# Substitutions in a nanobody against an EfeO-type cupredoxin-like protein

The target was an EfeO-type cupredoxin-like domain-containing protein from unclassified Elusimicrobiota, possibly just one domain of it. Its site comprised the strand segments G73–Q76 and K84–T89 and the loop residues D70, E71, F72, D91 and K92. The binder was a 126-residue nanobody, numbered sequentially rather than by an antibody scheme.

Target sequence: MNKLWVFFAVLLTVNLANAADMEFTVVAIESEGAKFWIPGSLIVKKGSKVKINRVNAIKSEPNTHGYAIDEFGIKQVIARGEPKAVTFTADKTGLFAIYCHQHPKHIGGQLLVIDK

Starting nanobody: QVQLQESGGGLVMTGGSLRLSCAVSGRTLSNAIFAWFRQAPGKEREFVSGMLWEDGTTYSADSVKDRFTISRDKTKNTVYLQMNSLKPEDTAVYYCAAFVSDSGDDFDLPDVYVYWGQGTQVTVSS

Co-folded model of the target and the binder:
Amino acid sequence: MNKLWVFFAVLLTVNLANAADMEFTVVAIESEGAKFWIPGSLIVKKGSKVKINRVNAIKSEPNTHGYAIDEFGIKQVIARGEPKAVTFTADKTGLFAIYCHQHPKHIGGQLLVIDK
Amino acid sequence: QVQLQESGGGLVMTGGSLRLSCAVSGRTLSNAIFAWFRQAPGKEREFVSGMLWEDGTTYSADSVKDRFTISRDKTKNTVYLQMNSLKPEDTAVYYCAAFVSDSGDDFDLPDVYVYWGQGTQVTVSS
Repeated sequence: MNKLWVFFAVLLTVNLANAADMEFTVVAIESEGAKFWIPGSLIVKKGSKVKINRVNAIKSEPNTHGYAIDEFGIKQVIARGEPKAVTFTADKTGLFAIYCHQHPKHIGGQLLVIDK
Repeated sequence: QVQLQESGGGLVMTGGSLRLSCAVSGRTLSNAIFAWFRQAPGKEREFVSGMLWEDGTTYSADSVKDRFTISRDKTKNTVYLQMNSLKPEDTAVYYCAAFVSDSGDDFDLPDVYVYWGQGTQVTVSS
């Protein structure tokens, strides 16, 4: 039991001056035996402050599904019923994989960062 | 691409002090958490200390919290680990690591860290 409580300054620095420029919700779902995040591909402009809310709505085992975008340092496991957000600045153009790092055979998606 | 490079390791006597540096190059990560992990031979990597880059909030493992301090210098783009009162059991390879998170949940789990340095050896002798 050496896990520290997360020391967010959970406090209320409520009002960040910097709301996200773009906000997405992606949901892990299961259809006919396949499990995936939808929408699977996202398009943003370079420089955007992007927030991605991940909701795992899959009811079958396993309880968790991964969401990773390596170039932007994103790699989180999302448990059923425990949504997580991540905010980042899309500061590099290109096409970057979005994938489940827990399940390598999952058909993944893409983040496209365009300059214009 | 973010690159992490540790330096400052070496041999030090019990009771001594050492400061590790982690130079951060490439793109700047938004909402980055930086941490030090260590791995002694035959043991699992273990969390040492971590920090939110933006505001400087820190967390440390109980075993080191009174002896080790993580810090950063934003102008040099560098993360530090100040290690005081060193003991032989602190002997390990020390790794700098980073990932992005709004919440900082799981900051002590190696699996959430996306970027890793190559490590620097610290040896504490009697």

Every structure and binding outcome here was computed, and none was measured. Each round altered the best design so far and was compared with it.

## Round 1: D108T

The binder's D108, in CDR3, had no consistent contact with the target. The short version for D108T: worse predicted binding, so it was dropped. The variant could not be placed reliably on the target, and no lost contact accounted for the result.

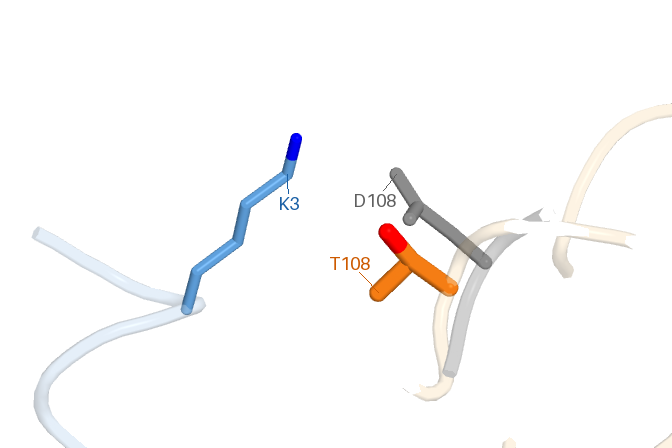
D108T with target K3, showing the old side chain in gray, the new one in orange and target residues in blue. Each close-up shows one of several predicted models, with close polar atoms joined by dashes; only those that persist from model to model count as bonds in the text.

## Round 2: D102E

D102, in CDR3, rested against target V86 and T87 and hydrogen-bonded to T87, including its backbone. For predicted binding, D102E was harmful and was discarded. The variant's position was uncertain. Glutamate keeps the charge but adds a methylene, which may have pushed the carboxylate past its hydrogen-bonding partners.

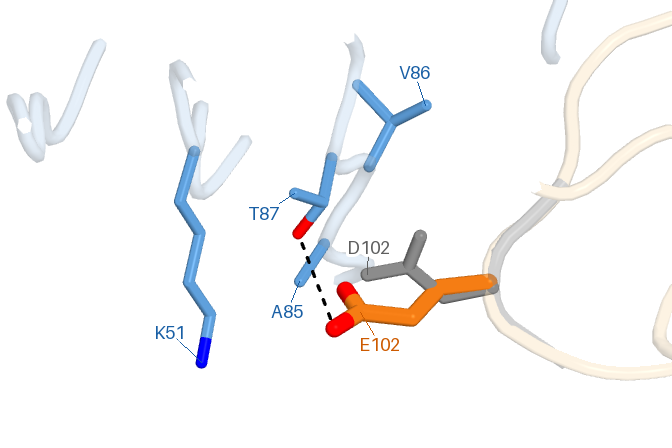
D102E with target K51, A85, V86 and T87.

## Round 3: D106S

D106, in CDR3, formed a salt bridge with target K84. Applied to the best design so far, D106S disfavored binding in the model and was not kept. No dependable complex emerged. Short, neutral serine cannot form a salt bridge, so the lost charge pairing was a plausible cause.

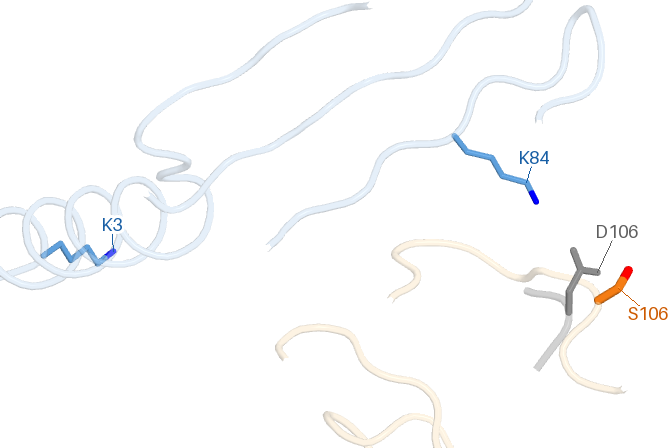
D106S with target K3 and K84.

## Round 4: T28I

T28, in CDR1, only grazed target D91. The short version for T28I: binding was predicted to be weaker, and threonine stayed. The modelled arrangement was too uncertain to interpret, though a larger, nonpolar side chain may have suited this charged edge of the site poorly.

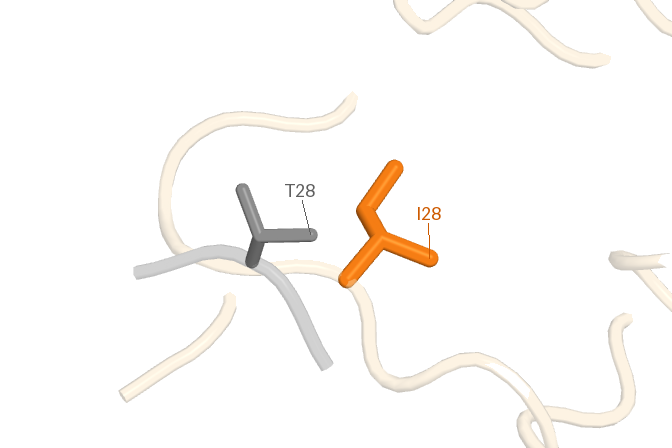
Close-up of the binder at T28I.

## Round 5: F99Q

F99, in CDR3, brushed target G73. For predicted binding, F99Q was beneficial and was carried forward.

Q99 made equally little contact, but its surroundings changed. The binder's V100 and V114 now packed against target I74, and V100 gained a backbone hydrogen bond to Q76, while binder R27 stopped packing against F72. Replacing the ring with a flexible polar side chain may have let CDR3 settle closer to the strand.

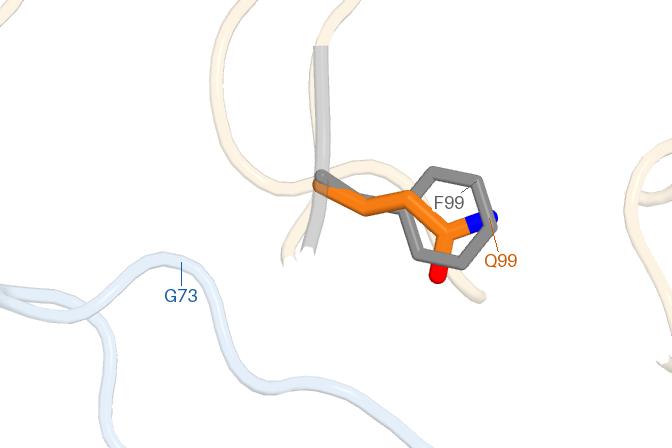
F99Q with target G73.

## Round 6: S30A/D105S/Y115G

In CDR1, S30 hydrogen-bonded to the backbone of target T89. In CDR3, D105 lightly touched target K84, while Y115 lay against G73 and hydrogen-bonded to the backbones of D70 and E71. Together, the substitutions were predicted to disfavor binding strongly and were dropped.

The complex could not be modelled with confidence. Losing the serine hydroxyl, a charge near K84 or the tyrosine side chain could each have mattered, but none was tested alone.

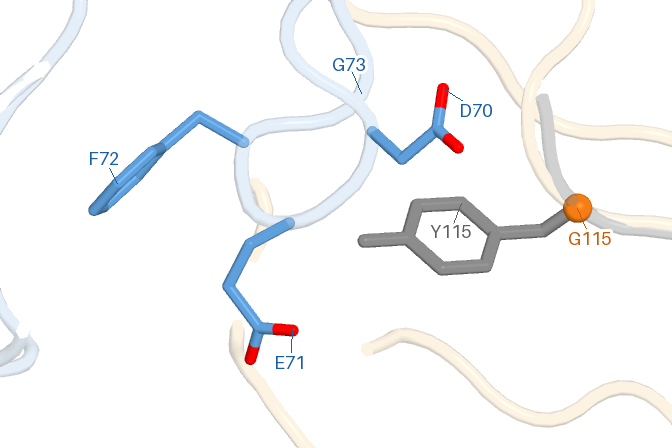
Y115G, laid onto the earlier design's pose, with target D70, E71, F72 and G73.

## Round 7: L109D

L109, in CDR3, made no lasting target contact. The short version for L109D: much worse computed binding, so leucine remained. The variant had no reliable placement, and the contacts offered no explanation. Perhaps leucine supported the loop through hydrophobic packing that aspartate could not supply.

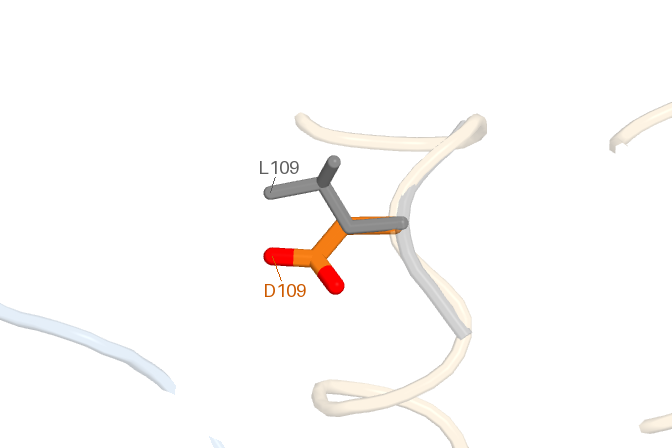
L109D, laid onto the earlier design's pose.

## Round 8: E54D

E54, in CDR2, did not consistently reach the target. For predicted binding, E54D was inconsequential and was not adopted. D54 likewise stayed clear of the target. Unlike at position 102, the length of this acid seemed unimportant, probably because it had no target partner.

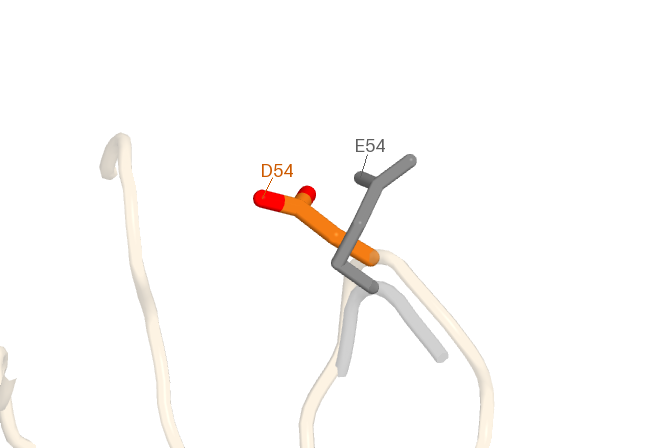
Close-up of the binder at E54D.

## Round 9: R27Y

R27, in CDR1, formed salt bridges with target E71 and D91, hydrogen-bonded to the E71 backbone and leaned on D91. In the model, R27Y disfavored binding and was set aside.

Y27 merely packed against target K92. The binder also lost V100's hydrogen bond to Q76 and V114's packing against I74. A neutral ring apparently could not replace a long, positive side chain spanning these acids.

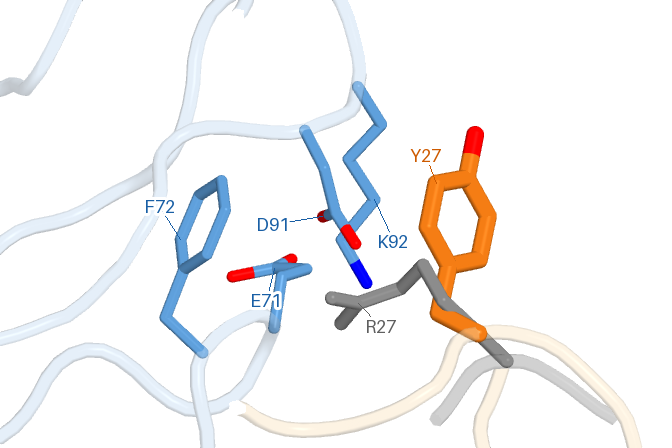
R27Y with target E71, F72, D91 and K92.

## Round 10: S101W

S101, in CDR3, hydrogen-bonded to target Q76. The short version for S101W: far weaker predicted binding, so it was discarded. No trustworthy arrangement was found. Sitting between the binder's V100 and D102, both close against the target, the bulky indole may have lacked room.

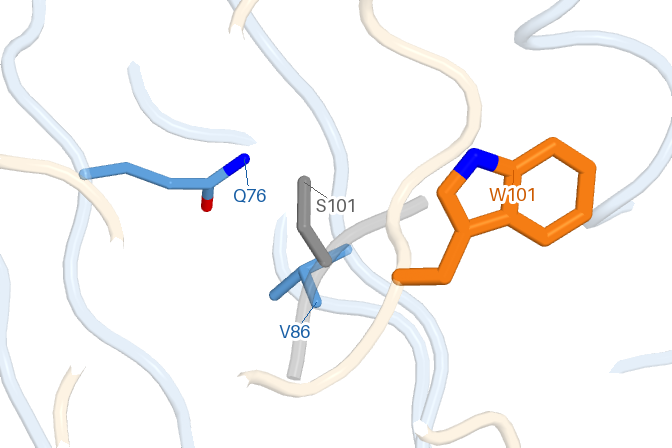
S101W with target Q76 and V86.

## Round 11: V112I

V112, in CDR3, made only glancing contact with target K75. For predicted binding, V112I was very harmful and was dropped. The variant's placement was uncertain, and so faint a contact did not explain such a large effect from one added methylene.

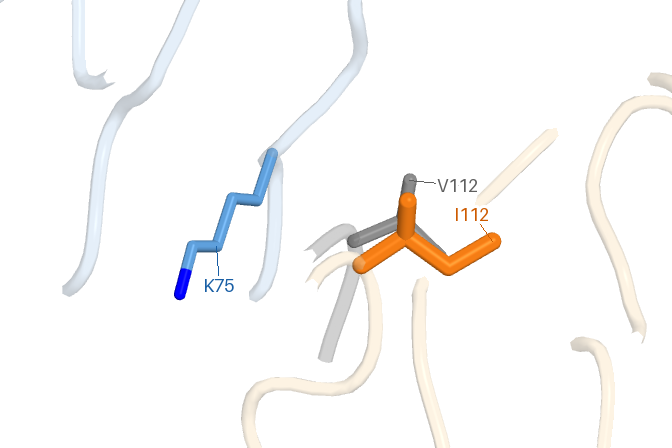
V112I with target K75.

## Round 12: F34Y/L52R/V112N

Neither F34 in CDR1 nor L52 in CDR2 had a persistent target contact, and V112 grazed target K75. Applied to the best design so far, F34Y/L52R/V112N favored predicted binding, and all three were kept.

Y34 and R52 stayed off the target, and N112 still only grazed K75. The binder's R27 gained packing against E71, but V100 lost its hydrogen bond to Q76, and V114 and Y115 stopped packing against I74 and G73, respectively. These shifts did not clearly explain the gain, and no single substitution could be credited.

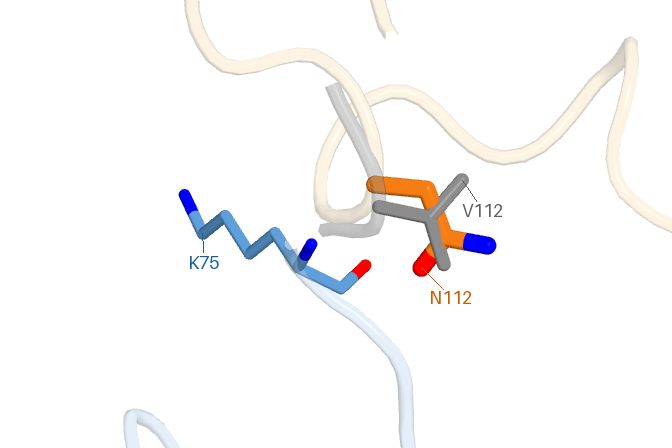
V112N with target K75.

## Round 13: N31S

N31, in CDR1, hydrogen-bonded to the backbone of target T87. The short version for N31S: binding was expected to be worse, so asparagine stayed. S31 only brushed T87. Serine can form hydrogen bonds too, but it was probably too short to reach where the amide had.

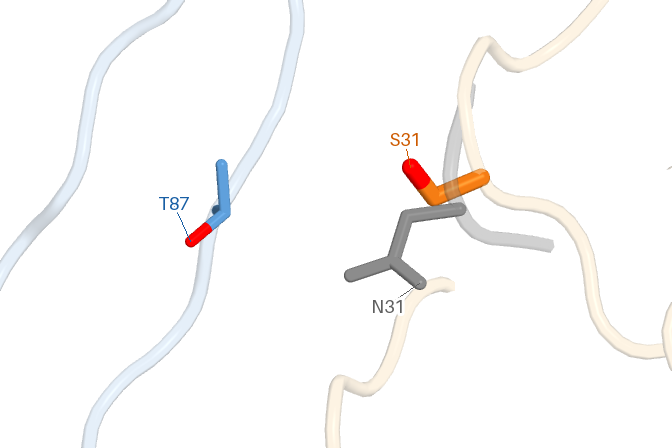
N31S with target T87.

## Round 14: F107A

F107, in CDR3, had no regular contact with the target. For predicted binding, F107A was beneficial and was retained. A107 had none either, and the other contacts were unchanged, leaving the gain unexplained. Removing the ring may have eased the loop's conformation.

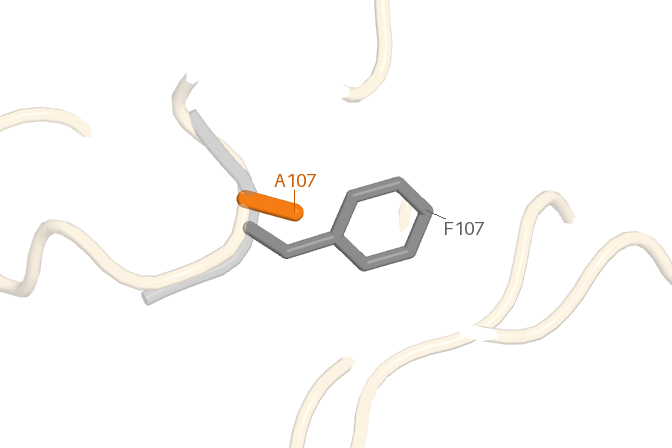
Close-up of the binder at F107A.

## Round 15: D108Y

D108, in CDR3, still made no consistent target contact. Applied to the best design so far, D108Y favored binding in the model and was kept.

Y108 also stayed off the target, but Q76 changed partners, losing its hydrogen bond with binder S101 and regaining one with the V100 backbone. That suggested an indirect effect on the loop. Charge removal alone seemed insufficient, since D108T had fared worse, albeit in a different background.

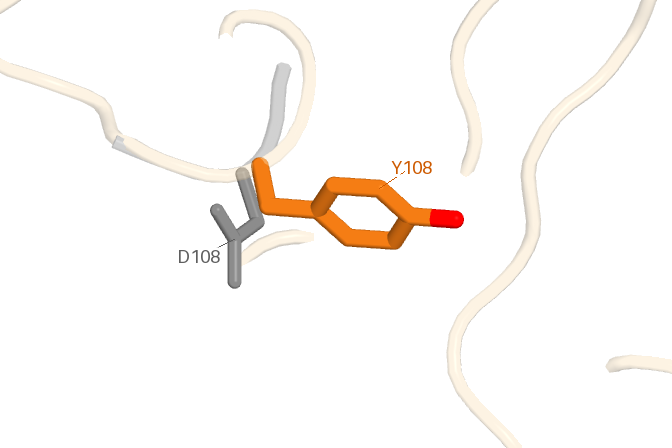
Close-up of the binder at D108Y.

## The final design

The best design overall carried F34Y/L52R/F99Q/F107A/D108Y/V112N. It was predicted to bind far better than the starting nanobody, with a confidently modelled interface.

Final nanobody: QVQLQESGGGLVMTGGSLRLSCAVSGRTLSNAIYAWFRQAPGKEREFVSGMRWEDGTTYSADSVKDRFTISRDKTKNTVYLQMNSLKPEDTAVYYCAAQVSDSGDDAYLPDNYVYWGQGTQVTVSS

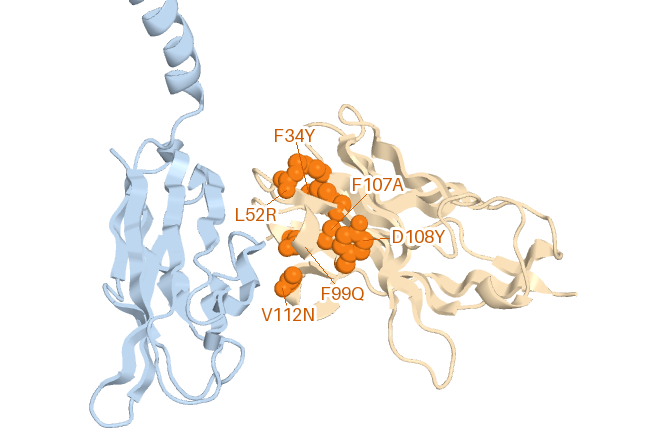
The final complex, with the target in pale blue, the binder in pale orange and side chains that differ from the start as orange spheres.

## What this target wants from a binder

The predictions favored complementary charges at the site's edges: arginine at binder position 27 for target E71 and D91, and aspartate at 106 for K84. Along the target's A85–T89 strand, they favored polar side chains of the right reach, with aspartate at 102 and asparagine at 31 hydrogen-bonding to T87.

The final model also placed binder S30 against target T89, L29 against F72 and Q1 against E71. V100 paired with the G73 backbone and packed against I74, V114 lay against D70, G73 and K75, and Y115 hydrogen-bonded to the D70 and E71 backbones. These small hydrophobic and hydrogen-bonding residues looked worth preserving, though none was varied alone.

The predictions disfavored neutralizing 27 or 106, lengthening 102, shortening 31, and placing tryptophan at 101, aspartate at 109, threonine at 108 or isoleucine at 28 or 112. They favored keeping the established contacts while varying residues with little or no target contact, notably glutamine at 99, alanine at 107 and tyrosine at 108. Such positions also produced some of the largest predicted losses, so each substitution there needed its own check.